Client: The target is a DUF4468 domain-containing protein from Chitinophaga. Its site sets a greasy, glycine-containing loop beside lysine-rich helices, so a binder has to deal with hydrophobic side chains, exposed backbone and positive charge together.

Target: MKHFVLPLVALFMSVSSVKAQTANDVFDRETKLTYMGIDFTKARIIGDAGANTDDIVDHQYPNINQKVVNEPKKFDLAGAFKRSEVSTAIGPVNKRNKKIDPDKIKSDDSDDYQALKPEDVATLVSGFDFEGKTGLGLLFVMEGFNKTKKQISMYVTLVDMKAKKVLFTERMEGALGMAFGYTNVYLTGIKKVIDAIEKKQYKEWKSTYGG

Starting binder: DEPDFIMDDDGYKYKDKENKKAVIEYLLERRKIPANPEALQKLSDKELNDYIRYMYENGKIDDIF

Folding the sequences together gives this model.
Amino acid sequence: MKHFVLPLVALFMSVSSVKAQTANDVFDRETKLTYMGIDFTKARIIGDAGANTDDIVDHQYPNINQKVVNEPKKFDLAGAFKRSEVSTAIGPVNKRNKKIDPDKIKSDDSDDYQALKPEDVATLVSGFDFEGKTGLGLLFVMEGFNKTKKQISMYVTLVDMKAKKVLFTERMEGALGMAFGYTNVYLTGIKKVIDAIEKKQYKEWKSTYGG
Amino acid sequence: DEPDFIMDDDGYKYKDKENKKAVIEYLLERRKIPANPEALQKLSDKELNDYIRYMYENGKIDDIF
């Protein structure tokens, strides 16, 4: 009686082990990157008492997310992270954003523009349903839309999606420009953040977080 | 409704005369700039973009929505 099959199966299984992500993988141009969209679940709207928050939650937030992925030449995430391409998967974040209570997002307190800390982002990511996705993810965690300062703030967040672990996260601001409609005004700030990653922050992050 | 208009560092690229007219009408009606619509329409695309940027930067367009 010969047991000749079992050792071969064990060898194949060990070769296919899942690799955990590290912050240095962000700076390896051959490591696949998935853009997971913009999580608005912690976002506040500061200084806009007249905001139509039902419309913002139901229409504007999904429109913003869709437009970023529909216009990759303008919102050049691949260029920003030095890749030839970036995969996109905004379904999970759109499901989360649909559950936002529109009565809870306006603020007249300027301190709400800087309410988040990196540990809040880590908590958000630990509870995020990535729907079985693995590998390196890019998630924008929106902090605030400040009409008074004409800025947005967000945490640009790199994650190990399987582990639900923040590799690193950094607060960035984007100045708002002239546009028509809430979606487009928001996108002027988001574009400023993406452009700043390409021009400056990628290199600084490589120095800080790269191995 | 609102024309799809985003002014970035490169300026806005008008699709056609109707798109440009819609942008001008939005400025006059929603921002109440006291200008002749035909005079604005005669501006080149670059001149109109420069005018809008100037008006925005100088607080003459006080609602960014």

Consultant: The structures and every shift in binding are computed, with nothing measured. The starting binder surrounds M178 and F180 of the target's loop and pairs with their backbone. Residues we name up to 65 are the binder's; higher numbers are the target's.

Client: What happens with P3→F, D4→F and Y26→W? P3 and Y26 rest against F180, while D4 forms a salt bridge with K67 and a hydrogen bond with N184.

Consultant: The variant scores below the start, which remains the running best. No reliable pose emerges. Phenylalanine cannot replace D4's polar bonds, and bigger rings may crowd F180.

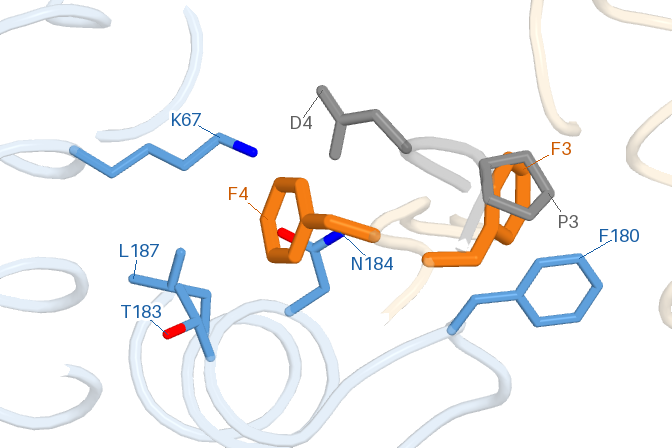
D4→F and P3→F overlaid on the earlier pose near K67, F180 and N184, with old side chains gray, new ones orange and target residues blue. Here and below, any dashes link polar atoms that lie close in one sampled model; some don't hold up in repeat predictions, and the text doesn't count them.

Client: And E2→R, L27→R and D63→L? E2 grazes F180 and G181, L27 touches F180, and D63 pairs with K147.

Consultant: This also scores below the start, and its placement is uncertain. Arginine at 27 plausibly brings unwelcome charge into a hydrophobic contact, though any of the swaps could contribute.

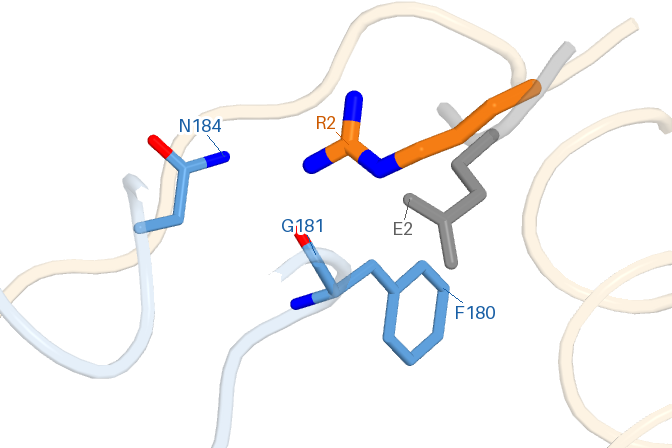
E2→R overlaid on the earlier pose beside F180, G181 and N184.

Client: How about I6→Y, M7→L and D63→N? I6 touches A179 and N184, M7 lies against M178 and bonds to its backbone, and D63 has that K147 bridge.

Consultant: It scores far above the start and becomes the running best. Y6 reaches K74, F75, N184 and T188, and L7 keeps the backbone bond. N63 hydrogen-bonds to the backbone of G177 and A179 and touches M178 and V185. Elsewhere, F5's backbone bonds to N184, and D8 pairs with K191. Tyrosine probably fills more of the helical surface, while asparagine can donate hydrogen bonds that aspartate cannot. Their shares of the gain are unresolved.

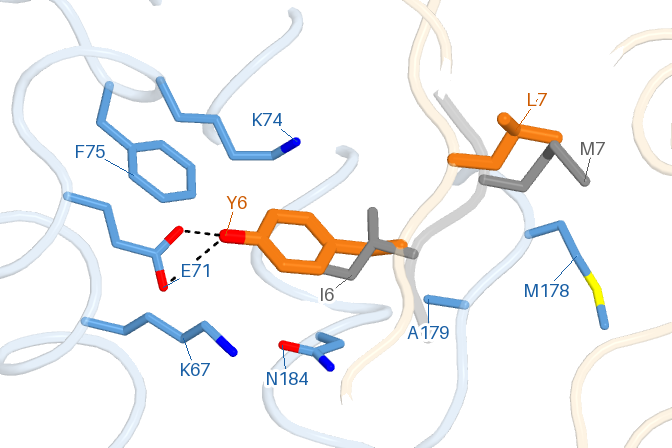
I6→Y and M7→L with K74, F75, M178 and N184.

Client: From there, what about L7→N, R31→L and Y56→V? L7 bonds to M178's backbone. R31 touches M178 and bonds to A179's backbone, while Y56 covers L176 through M178 and bonds to L176's backbone.

Consultant: That scores far below the running best. N7 keeps its bond, but L31 only brushes F180 and V56 reaches just M178. D4 and F5 lose their N184 bonds and L27 leaves F180, although E2 gains contact with G181 and D9 pairs with K192. Losing Y56's reach and hydroxyl is a likely cost.

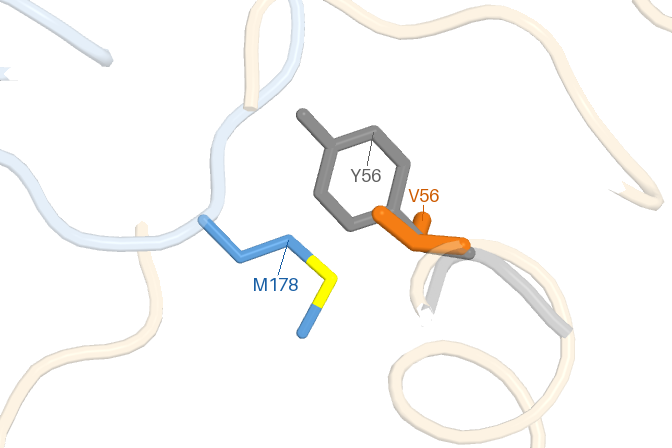
Y56→V beside M178, with the old binder overlaid on the new pose.

Client: Suppose we take V23→F, Y56→M and F65→H. V23 meets F180, Y56 lines the loop, and F65 sits among F145, K147, Y182 and V185.

Consultant: The result scores far below the running best, without a dependable structure. Methionine lacks Y56's hydroxyl, histidine may be too polar for F65's patch, and F23 may be too bulky.

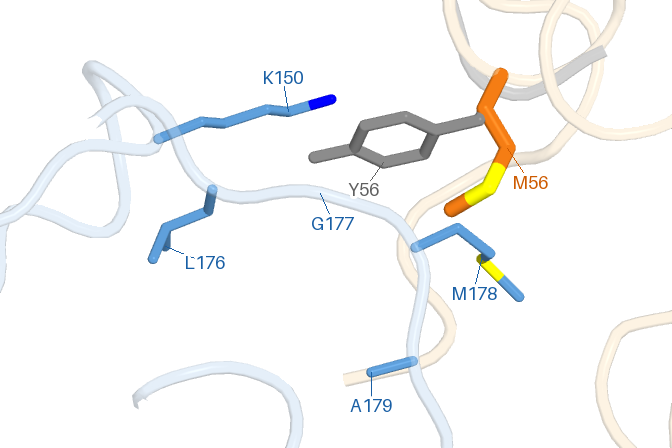
Y56→M overlaid on the earlier pose near L176, G177 and M178.

Client: What of F5→L, Y6→L and D8→Y? F5 spans M178 through F180, Y6 lies against the helices, and D8 pairs with K191.

Consultant: Together they score far below the running best. The new contacts are unclear, but removing two rings and an acid probably sacrifices both packing and charge pairing.

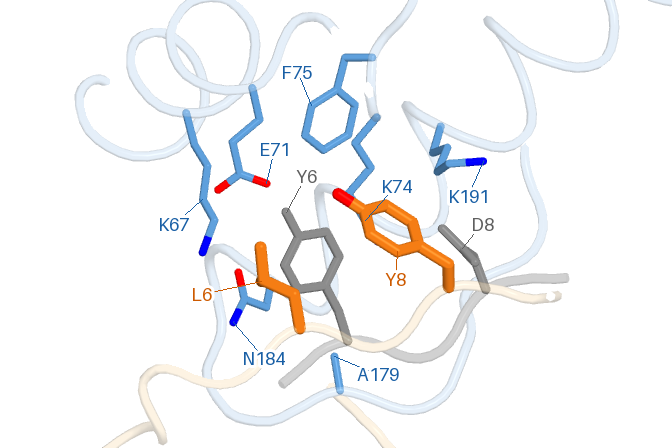
Y6→L and D8→Y overlaid on the earlier pose near K74, F75 and K191.

Client: And P3→I, L27→I and I61→V? P3 and L27 touch F180, and I61 touches M178.

Consultant: This variant scores far below the running best and has no trustworthy pose. All three positions stay nonpolar, so side-chain shape or proline's rigidity may matter as well as greasiness.

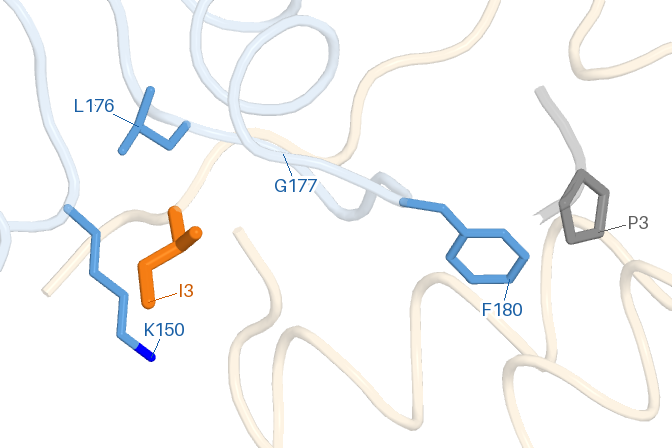
P3→I overlaid on the earlier pose, with L176, G177 and F180.

Client: How do E2→I, K21→R and R31→A fare? E2 touches F180 and bonds to G181's backbone, K21 has no consistent partner, and R31 contacts M178 and A179.

Consultant: They score above the running best, and all three carry forward. I2 lies against F180, while neither R21 nor A31 steadily engages the target. The unchanged I64 now touches M178 and F180 and pairs with A179's backbone. Isoleucine may suit F180's ring, and the small alanine may make room for I64, but neither effect is isolated.

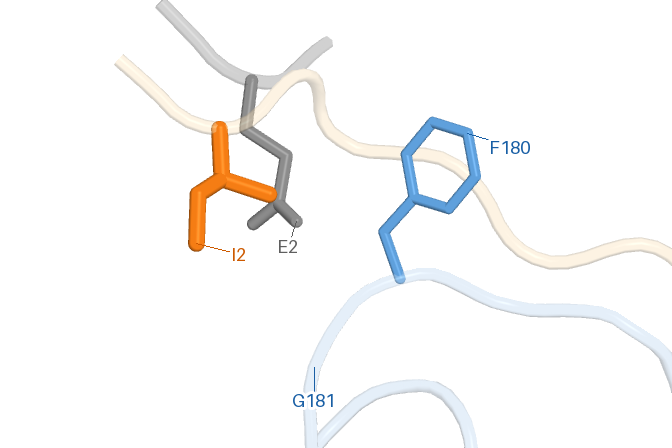
E2→I beside F180 and G181.

Client: Consider Y6→T, L7→M and L27→I. Y6 now touches K67, K74, A179, N184 and T188 and hydrogen-bonds to E71. L7 holds M178, and L27 meets F180.

Consultant: That scores far below the new running best. M7 and I27 preserve their contacts, but T6 reaches only A179. F5's bond to N184 disappears, as do the bridges from D8 and D10 to K191. The missing tyrosine is the likeliest cause, perhaps because it also steadies its neighbours.

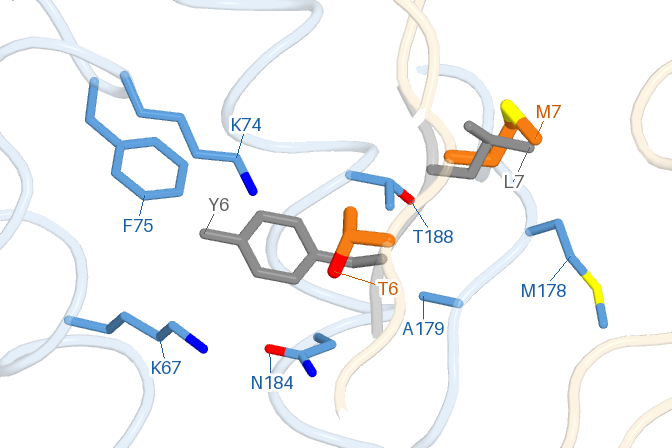
Y6→T and L7→M with K74, M178, A179 and N184.

Client: What about L7→I, N58→H and N63→I? L7 pairs with M178, N58 has no regular target contact, and N63 bonds to G177 and A179.

Consultant: It scores far below the running best, leaving the binding geometry unsettled. An isoleucine side chain cannot make N63's hydrogen bonds, which may explain part of the drop.

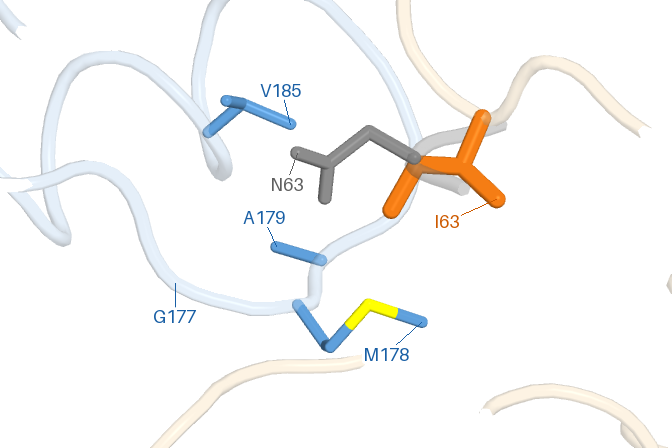
N63→I with G177, M178, A179 and V185.

Client: And D4→Q, F5→Y and D9→K? D4 engages K67 and N184, F5 runs along M178 through F180, and D9 pairs with K192.

Consultant: This set scores far below the running best, with no clear pose. Removing two acids and adding a lysine probably works against the positive helices, and the extra hydroxyl at 5 may fit poorly.

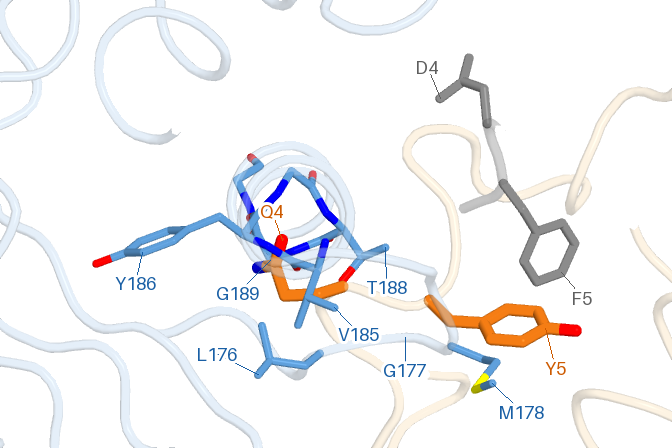
F5→Y and D4→Q overlaid on the earlier pose, with M178, V185 and T188.

Client: What comes of D4→T, Y26→P and I64→Y? D4 has those same partners and Y26 touches F180. I64 meets M178 and F180 and pairs with the backbone of A179 and G181.

Consultant: The variant scores far below the running best and cannot be placed reliably. Proline likely disrupts the binder's first helix, while threonine gives up the charge facing K67.

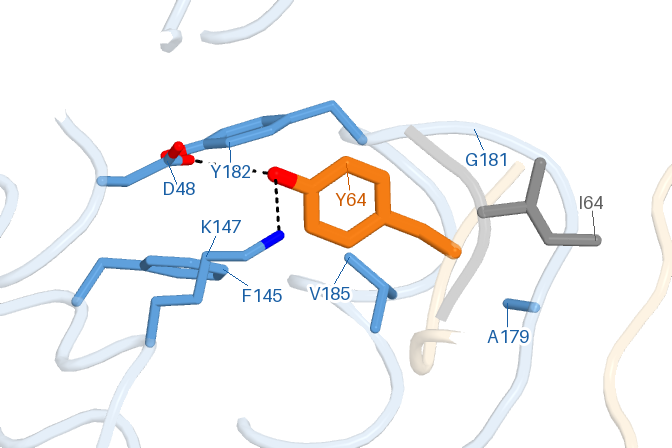
I64→Y with A179, G181, Y182 and V185.

Client: How about Y26→E, I64→R and F65→P? Y26 and I64 both contact F180, and F65 occupies the patch around F145 and Y182.

Consultant: These score far below the running best. With no credible pose, I can only infer that charges around F180 and the loss of F65's ring spoil hydrophobic packing.

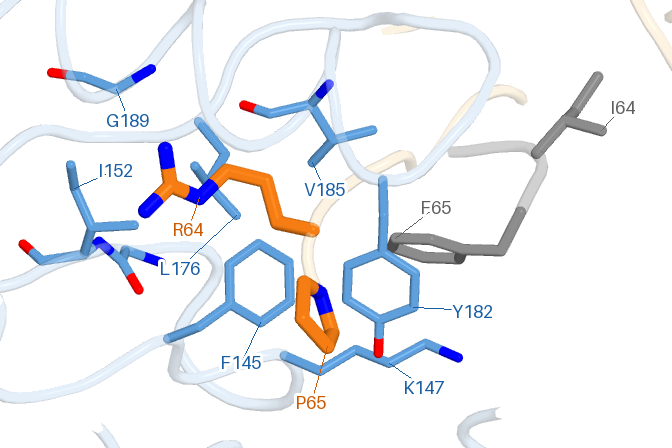
I64→R and F65→P overlaid on the earlier pose near F145, K147 and Y182.

Client: Suppose we make Y6→I, L7→M and N63→D. Y6 spans the helices, L7 holds M178, and N63 bonds to the loop's backbone.

Consultant: Restoring these starting residues scores far below the running best. The contacts are uncertain, but the drop fits the idea that Y6 and N63 matter, again without separating them from L7.

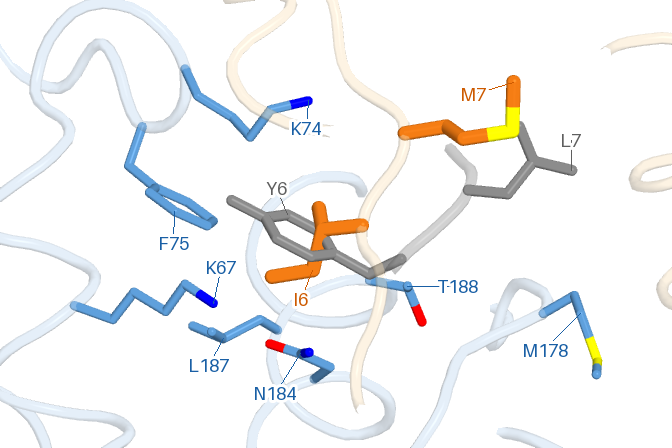
Y6→I and L7→M overlaid on the earlier pose near K74, F75 and M178.

Client: And Y6→K, D10→Q and L27→M? Y6 touches K67 and K74 and bonds to E71, D10 pairs with K191 close to the like-charged D195, and L27 meets F180.

Consultant: It scores far below the running best, with no convincing placement. Lysine at 6 may be repelled by the target's lysines, and any relief near D195 would cost a salt bridge.

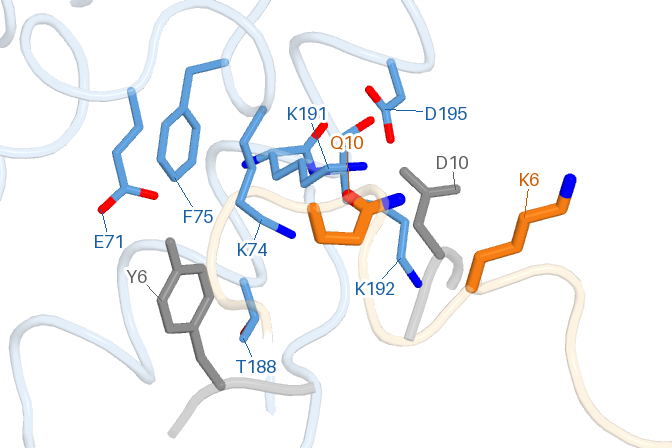
Y6→K and D10→Q overlaid on the earlier pose near E71, K74, K191 and D195.

Client: Which design is best overall?

Consultant: The one carrying E2→I, I6→Y, M7→L, K21→R, R31→A and D63→N. It scores far above the start, and its interface is predicted with confidence.

Its sequence: DIPDFYLDDDGYKYKDKENKRAVIEYLLERAKIPANPEALQKLSDKELNDYIRYMYENGKIDNIF

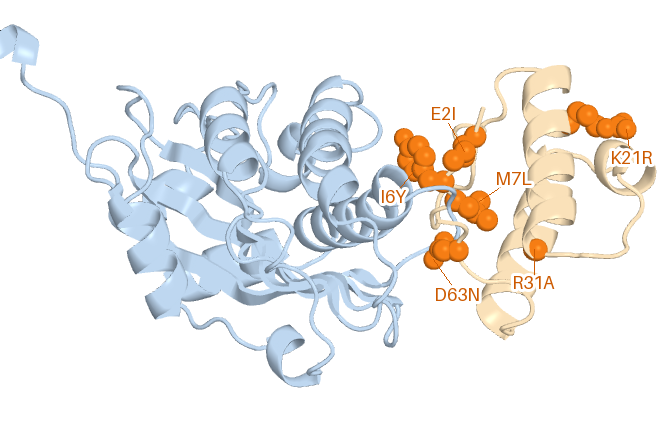
The final complex, with the target pale blue, the binder pale orange and side chains that differ from the start as orange spheres.

Client: So what does this target want from a binder?

Consultant: The predictions favor a snug hydrophobic enclosure for its loop: I2, P3, F5, V23, Y26, L27 and I64 around F180, with L7, I52, Y56 and I61 against M178. They also favor hydrogen bonds to that loop's backbone, from the main chain of F5, L7 and I64 and the side chains of Y56 and N63. Beside the loop, they favor tyrosine at 6 reaching E71, phenylalanine at 65 against F145 and Y182, and acids at 4, 8, 9, 10 and 62 facing lysines.

Because the swaps come in groups, individual preferences remain inferences. The modelled results argue against shrinking the rings at 6 and 56, putting charge or extra bulk around F180, placing proline in the first helix, and stripping acids from the stretch that faces the target's lysines.